Side-chain swaps in a minibinder against a mycobacterial amidohydrolase-related protein

The target is an amidohydrolase-related domain-containing protein from Mycobacterium.

Target sequence: MVPHLTQYAQRFPDVQFVIDHCGAAFDAPPGQASIDDAVAMATYANVAYKWAHAPSFLSTEPYPFGDLEPKRRRAIDAFGAERVMWASDPTMTRHRASWAENLFSIRDSSSLPEDEKALILGGTARRILKWPAPQANS

Starting binder: MDDAVIHLNLSRYFMEVKLRLLDPDMSPERLRKLAELLRDMARDFSDGDFPVDAYDADLEAIPDGDPEVHVRFRRRRR

Predicted starting complex, target first:
Amino acid sequence: MVPHLTQYAQRFPDVQFVIDHCGAAFDAPPGQASIDDAVAMATYANVAYKWAHAPSFLSTEPYPFGDLEPKRRRAIDAFGAERVMWASDPTMTRHRASWAENLFSIRDSSSLPEDEKALILGGTARRILKWPAPQANS
Amino acid sequence: MDDAVIHLNLSRYFMEVKLRLLDPDMSPERLRKLAELLRDMARDFSDGDFPVDAYDADLEAIPDGDPEVHVRFRRRRR
């Protein structure tokens, strides 16, 4: 499946692709999805990665989800923090962590440099999704 | 890459493609290129690159007033 999708990144280099939901297969056992296929796509500069609902897909531990740290590091090392964005999709029906737990596991991580947190928690999404800059106080 | 973003959600059961249009005044040439990409992805999912064993391919679009077009293909259940 993934090899066929990499051809689109090559054929359409001026299109921005975003892999959603950590690239996790929804049919994997809870907490046991693999990110291998998604990480392999990091070689394409026009592919970005959403770290979304990771506890539900990738963790079998309670908050603060220590088993996510090496997986998150692997994704960041592969894509670069400039191509990784955190997201929370309220339409997911099987949450294993509250919105706050999802956010705080990144915001309060002692293993992530602050410049990576700033990108992952907002800067990357603003750049790639072309979100408007906040209005100036005027 | 500056006028549209394609989000991909992949599984054995479905492929979801969400096209977010960032420029409402896209040129006709750019729109044709994006349509070609979506058509190729749908064809590959339906015809061979995503073998359809027991799944149906469904196309959903959310028109009008929404900045996103959502396309979802589902594998047919046996």

All structures and outcomes here come from computation, not from measurement.

1. His7Thr: a better binder, by prediction. The starting binder has no reliable placement on the target, but this mutant docks, with Thr7 in its first strand lying against target Val18 and Asp20. Threonine is β-branched and favors extended backbone, which may help the strand pair with the target's. This becomes the working design.

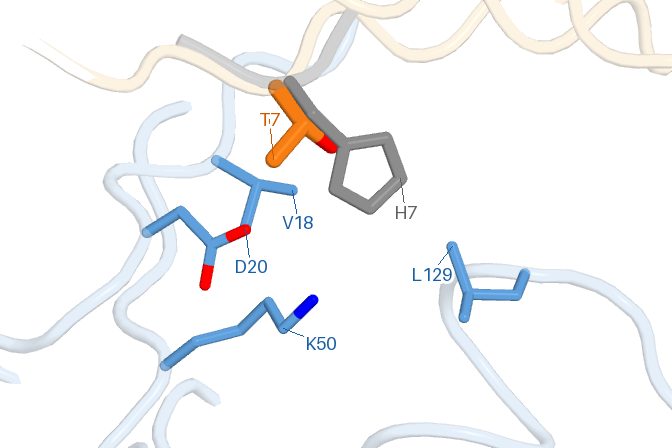
His7Thr near target Val18 and Asp20, with the old side chain gray, the new one orange and target residues blue. In every panel, a dashed line is a polar contact in that particular model; the text counts only contacts that most of the models share.

2. With Leu8Lys, Arg20Trp, Lys33His and Leu37Ile together, the predicted hold on the target loosens. Binder Leu8 had packed against target Leu5, Leu37 against target Tyr8 and Phe12, and Arg20 had hydrogen-bonded to the target's Leu129 backbone. The mutant no longer docks convincingly, and no single swap can be blamed.

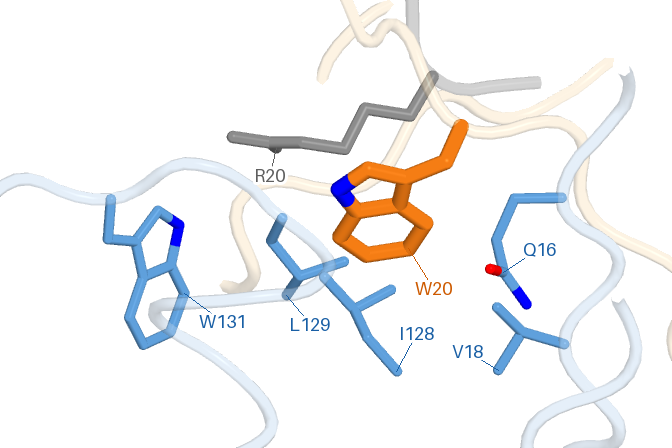
Arg20Trp with target Val18, Ile128 and Leu129.

3. Ala4Lys, Thr7Met, Arg12Gln and Phe14Tyr make the design bind worse in the model. Its placement becomes uncertain. Binder Arg12 and Phe14 had no steady contacts, so suspicion falls on the interface strand, where Ala4 paired with target Gln16 and Thr7 met target Val18 and Asp20.

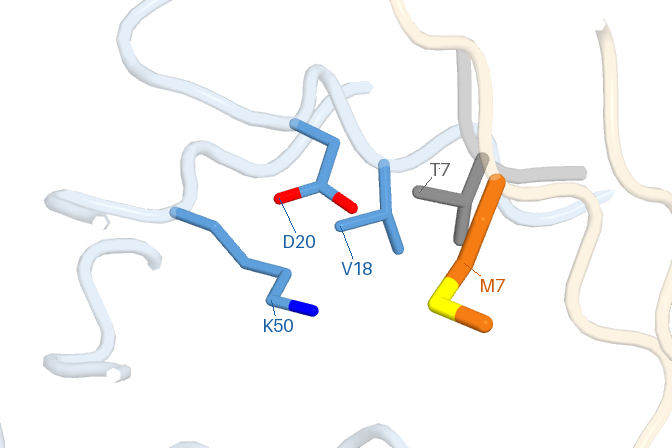
Thr7Met with target Val18, Asp20 and Lys50.

4. Leu8Arg, Arg20Lys, Leu34Ser and Asp44Met: a far worse predicted binder. No dependable complex forms. Binder Leu8 again trades a hydrophobic side chain for a charged one, and methionine cannot reproduce the hydrogen bonds from Asp44 to target Gln7 and Tyr8. Either could matter, but the effects are not separable.

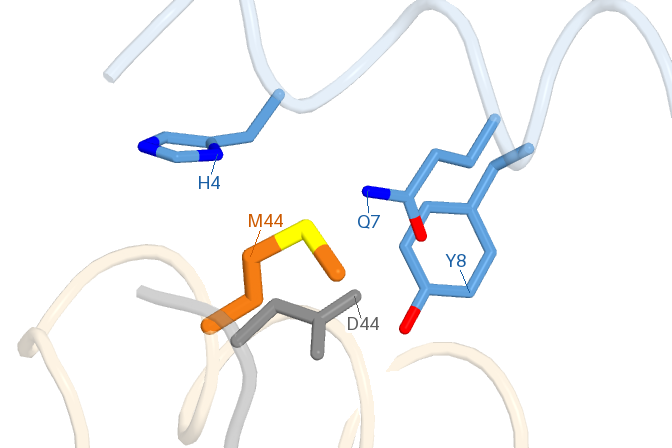
Asp44Met with target His4, Gln7 and Tyr8.

5. With Ala4Lys alone, the modelled hold loosens. This swap is enough to unsettle the docking, though that does not clear its companions in mutant 3. Binder Ala4 bonded to target Gln16 through its backbone, as lysine also could, so the contacts leave the loss unexplained.

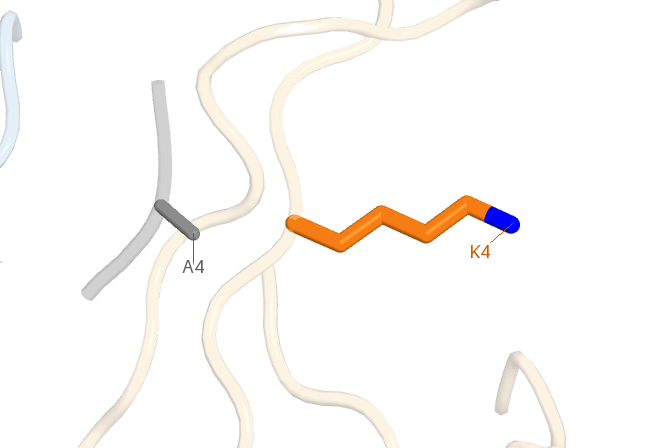
Ala4Lys laid onto the earlier design's pose, with no target residue near enough to draw.

6. Leu10Tyr is expected to make the design bind better. At the end of the binder's first strand, leucine reached only target Met1. Tyrosine packs against target Met1, Val2 and Ala25, hydrogen-bonds to the Gly23 backbone and pairs main chain with Phe26. The broad ring probably fills this spot better, outweighing the packing that binder Asp40 and Asp44 lose with target Tyr8. Tyr10 joins the working design.

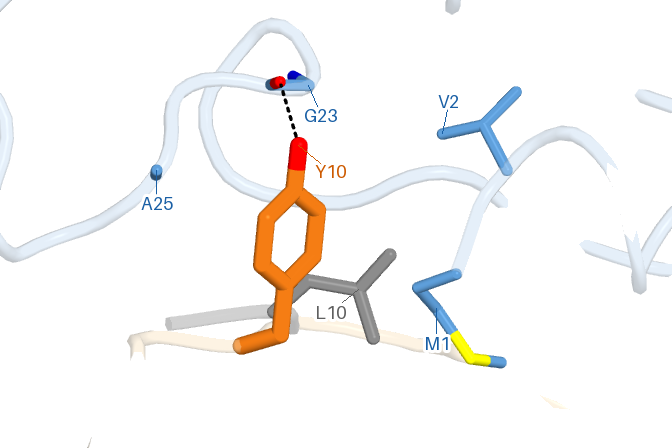
Leu10Tyr with target Met1, Val2, Gly23 and Ala25.

7. Tyr10Phe: essentially no change in predicted binding. The bond to target Gly23 and the Val2 contact go, while packing on Met1 and Ala25 and pairing with Phe26 remain. The ring therefore seems to matter more than its hydroxyl. The working design keeps tyrosine.

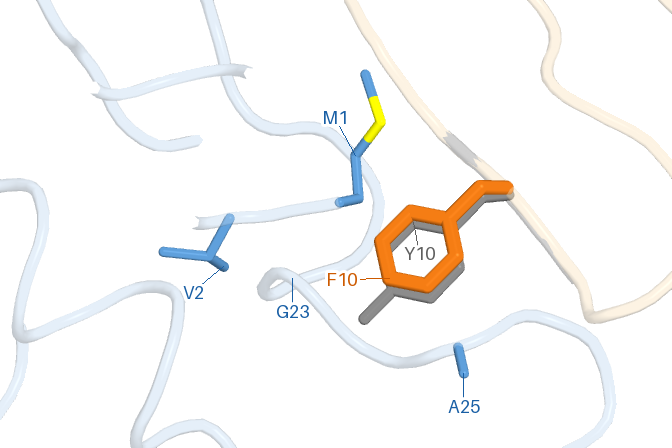
Tyr10Phe with target Met1, Val2, Gly23 and Ala25.

8. With Ile6Trp, the computed hold loosens. Tryptophan keeps isoleucine's packing on target Val15 and Phe17 and its backbone bonds to Gln16 and Val18. However, binder Ala4 unpairs from target Gln16 and Asn9 leaves target Phe26, despite a new salt bridge from binder Lys18 to target Asp20. The bulk may disturb the strand's seating.

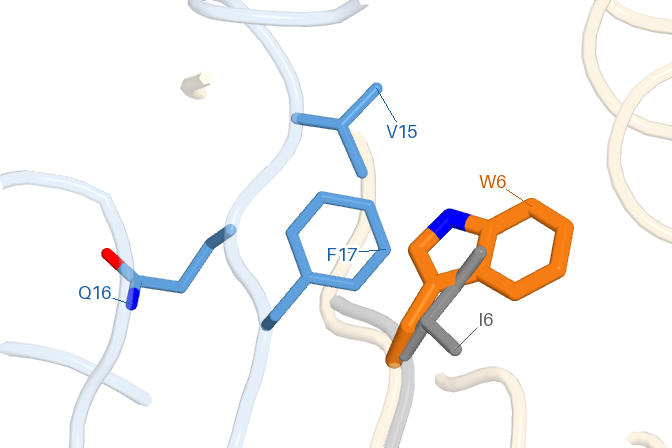
Ile6Trp with target Val15, Gln16 and Phe17.

9. Leu22Trp makes the design a weaker binder in the prediction. This loop residue extends its packing from target Lys130 to Leu129 as well, and binder Lys33 settles against target Phe12, while binder Asp2 loses target Gln16. The contacts offer no clear reason for the decline.

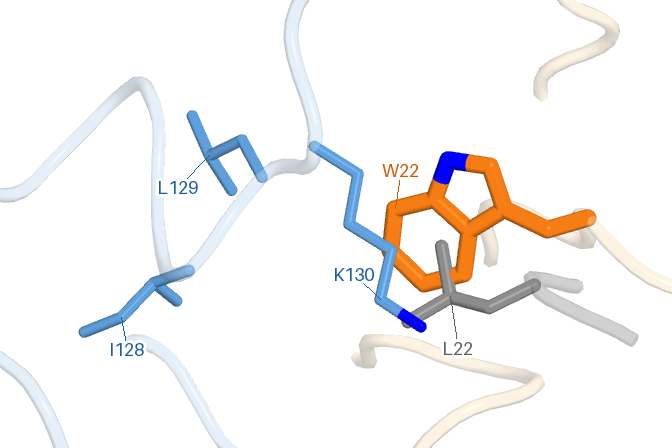
Leu22Trp with target Ile128, Leu129 and Lys130.

10. Lys18Ala: a worse binder, as modelled. Lys18, in the binder's second strand, only grazed target Asp20, and alanine makes no steady contact. Binder Asp44 regains packing on target Tyr8, but a positive charge near the target's aspartate may be worth more than so light a touch suggests.

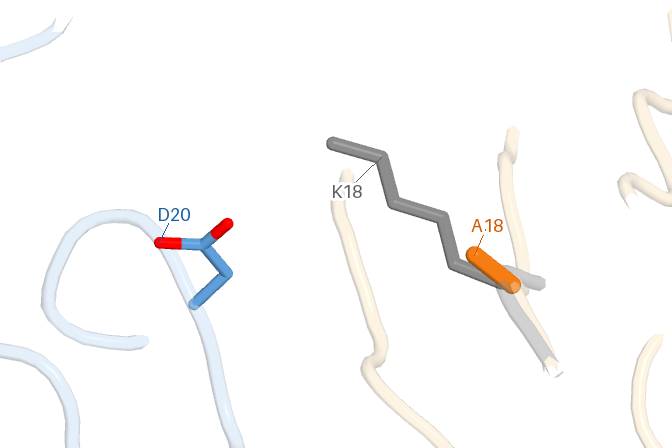
Lys18Ala with target Asp20.

11. With Met1Thr, the predicted hold is about the same. The binder's first residue merely brushed target Asp14 and Lys130, and threonine has no steady partner, so this position appears to contribute little. Met1 stays.

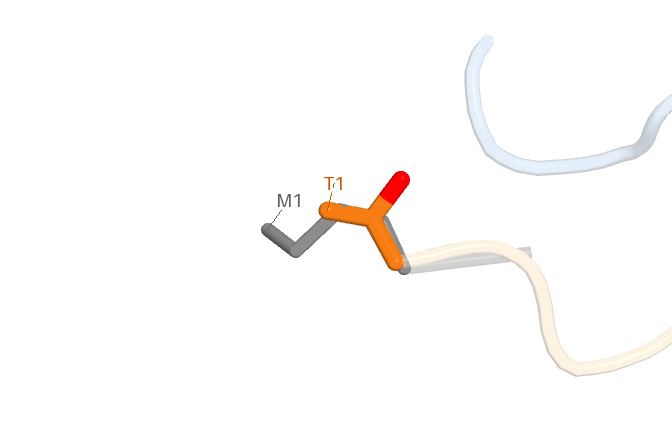
Met1Thr, with no target residue near enough to draw.

12. Asp2His improves the design's computed binding. In the binder's N-terminal loop, aspartate packed against target Gln16 and made a backbone hydrogen bond to Lys130. Histidine keeps both, adds packing on target Val15 and Ile128, and bonds to the Ile128 backbone; binder Asp40 also returns to target Tyr8. A mostly neutral ring that can donate hydrogen bonds plausibly suits this partly hydrophobic corner. His2 is carried forward.

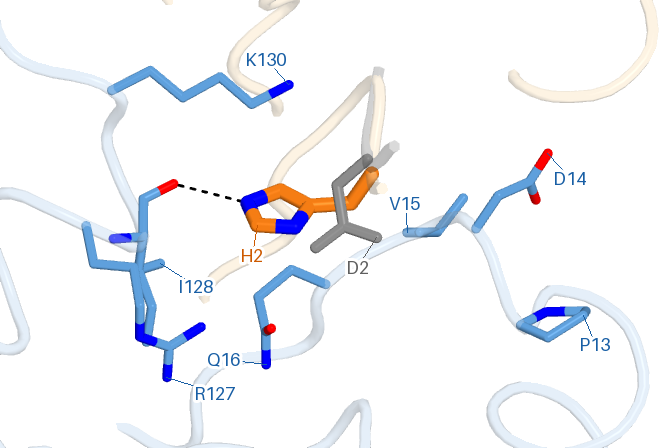
Asp2His with target Val15, Gln16, Ile128 and Lys130.

13. Ile6Ser: a much poorer binder, by prediction. The mutant has no trustworthy placement. Serine is too small and polar to replace isoleucine against target Val15 and Phe17, and it is a weaker strand former. Taken with the tryptophan result, this suggests the site wants a medium-sized hydrophobe.

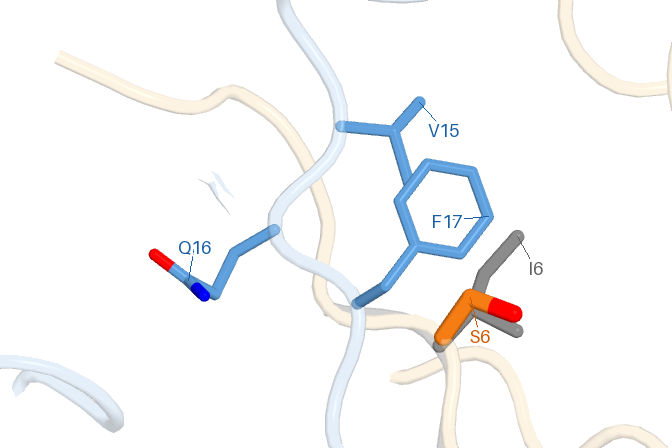
Ile6Ser with target Val15, Gln16 and Phe17.

14. With Asp44Asn, the modelled hold hardly changes. This helix residue still packs against target His4 but gives up its hydrogen bonds to Gln7 and Tyr8. Binder Asp40 picks up a bond to target Tyr8, perhaps compensating. The working design retains Asp44.

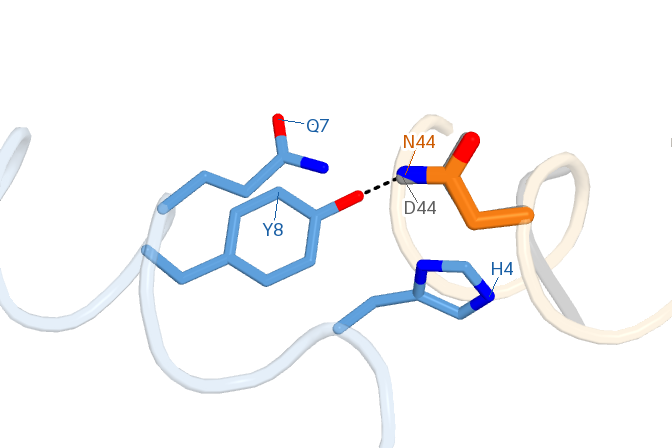
Asp44Asn with target His4, Gln7 and Tyr8.

15. Tyr10Leu, Arg30Val, Leu37Val and Asp44Phe are predicted to make the design bind far worse. The docking becomes unreliable. Together they remove the ring beside target Ala25, the salt bridge to target Asp14, some bulk against target Tyr8, Phe12 and Phe17, and the polar group that bonded to target Gln7 and Tyr8. The losses may well compound.

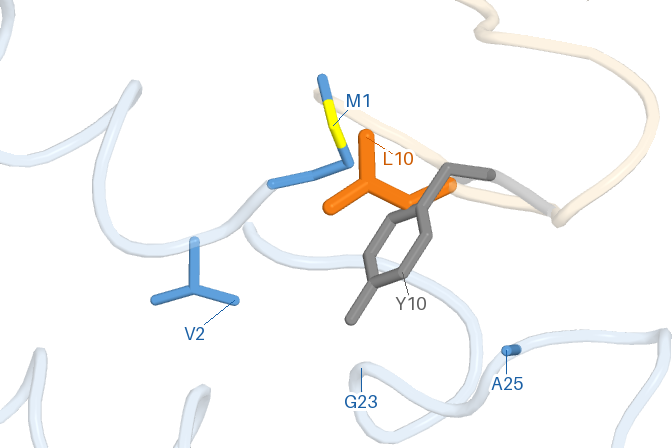
Tyr10Leu with target Met1, Val2, Gly23 and Ala25.

16. Lys33Asn: no real change in computed binding. Both side chains only skim target Phe12 from the binder's helix. Binder His2, Arg20 and Asp40 each shed a contact without evident cost, and the swap is not adopted here.

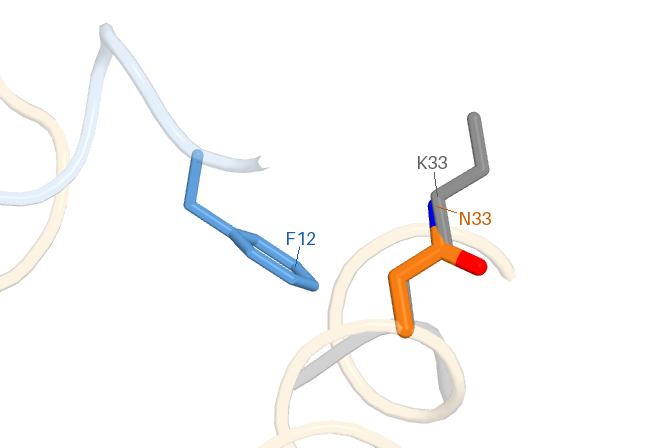
Lys33Asn with target Phe12.

17. With Leu37Val, the predicted hold loosens. Leucine reaches from the helix to target Tyr8, Phe12 and Phe17; the shorter valine misses Tyr8, and binder Asp3 loses its backbone pairing with target Asp14. This aromatic cluster seems to need leucine's reach. The mutant still docks, so this swap alone does not account for mutant 15.

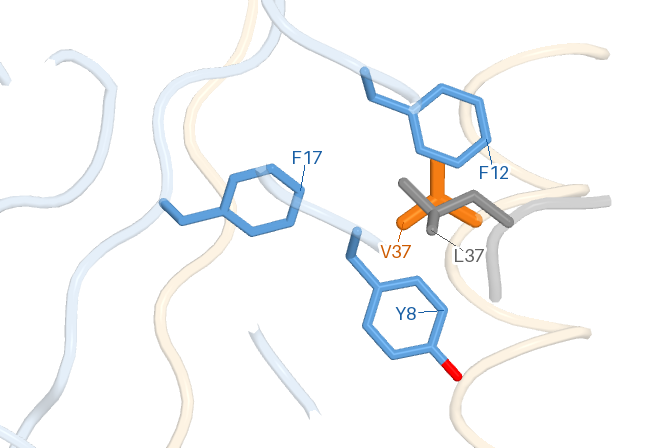
Leu37Val with target Tyr8, Phe12 and Phe17.

18. Thr7His, restoring the starting residue, makes the design bind worse in the model. Histidine keeps target Val18 but loses Asp20, and binder Arg20 stops packing against target Leu129. New contacts from binder His2 and Asn9 do not make up the difference, supporting the idea that compact threonine fits this strand better.

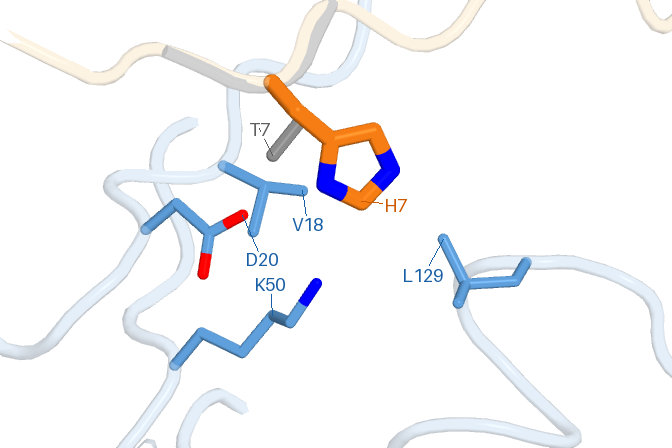
Thr7His with target Val18, Asp20 and Leu129.

19. Asn9Ala, Lys33Asn, Asp40Leu and Phe45Tyr: a better predicted binder. Where Phe45 had no steady contact, Tyr45 packs against target Pro3, His4 and Tyr8 and hydrogen-bonds to the Pro3 backbone. Leu40 trades aspartate's contacts with target Tyr8 and Arg11, including a salt bridge, for packing on Phe12. Ala9 gives up packing on target His21 and Phe26, while Asn33 still skims target Phe12. A better-anchored helix is a plausible explanation, but only Lys33Asn was tried alone, with little effect, so no one swap earns the credit. All four are kept.

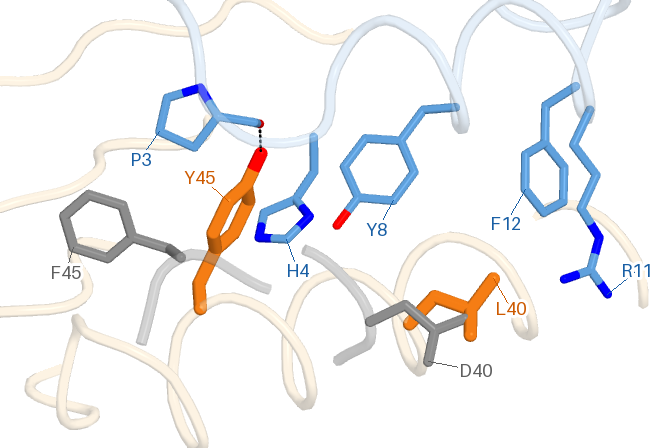
Asp40Leu and Phe45Tyr with target Pro3, His4, Tyr8, Arg11 and Phe12.

Mutant 19 is the best design overall, with a confidently modelled interface and far better predicted binding than the start. It carries Asp2His, His7Thr, Asn9Ala, Leu10Tyr, Lys33Asn, Asp40Leu and Phe45Tyr.

Final binder: MHDAVITLAYSRYFMEVKLRLLDPDMSPERLRNLAELLRLMARDYSDGDFPVDAYDADLEAIPDGDPEVHVRFRRRRR

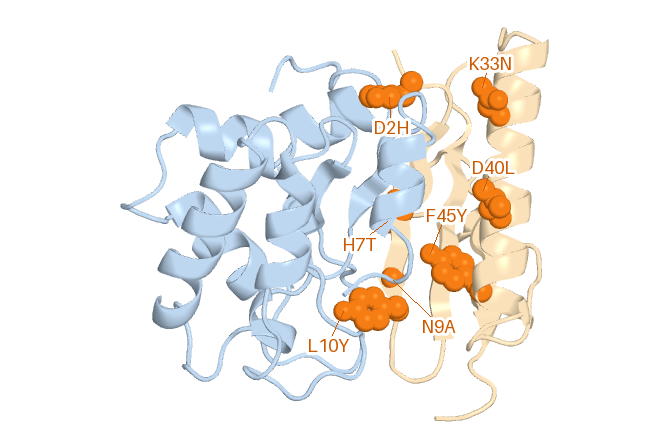
The final complex, with the target pale blue, the binder pale orange and side chains that differ from the start as orange spheres.

The predictions favor a binder whose first strand pairs with the target's Gln16 to Asp20 stretch, through binder positions 4, 6 and 8. That strand does best with a medium hydrophobe at 6 against target Val15 and Phe17, compact threonine at 7, and an aromatic ring at 10 against target Met1 and Ala25. Histidine is preferred to aspartate at 2, and lysine to alanine at 18.

Along the binder's helix, the models favor leucine at 37 against the target's aromatic cluster. Leu40 and Tyr45 extend that surface, and Leu8, Arg20 and Arg30 make contacts worth preserving, though all were tested only in groups. Positions 1 and 33 appear tolerant, and 44 accepts asparagine. The swaps to avoid are lysine at 4, serine or tryptophan at 6, histidine at 7, tryptophan at 22 and valine at 37.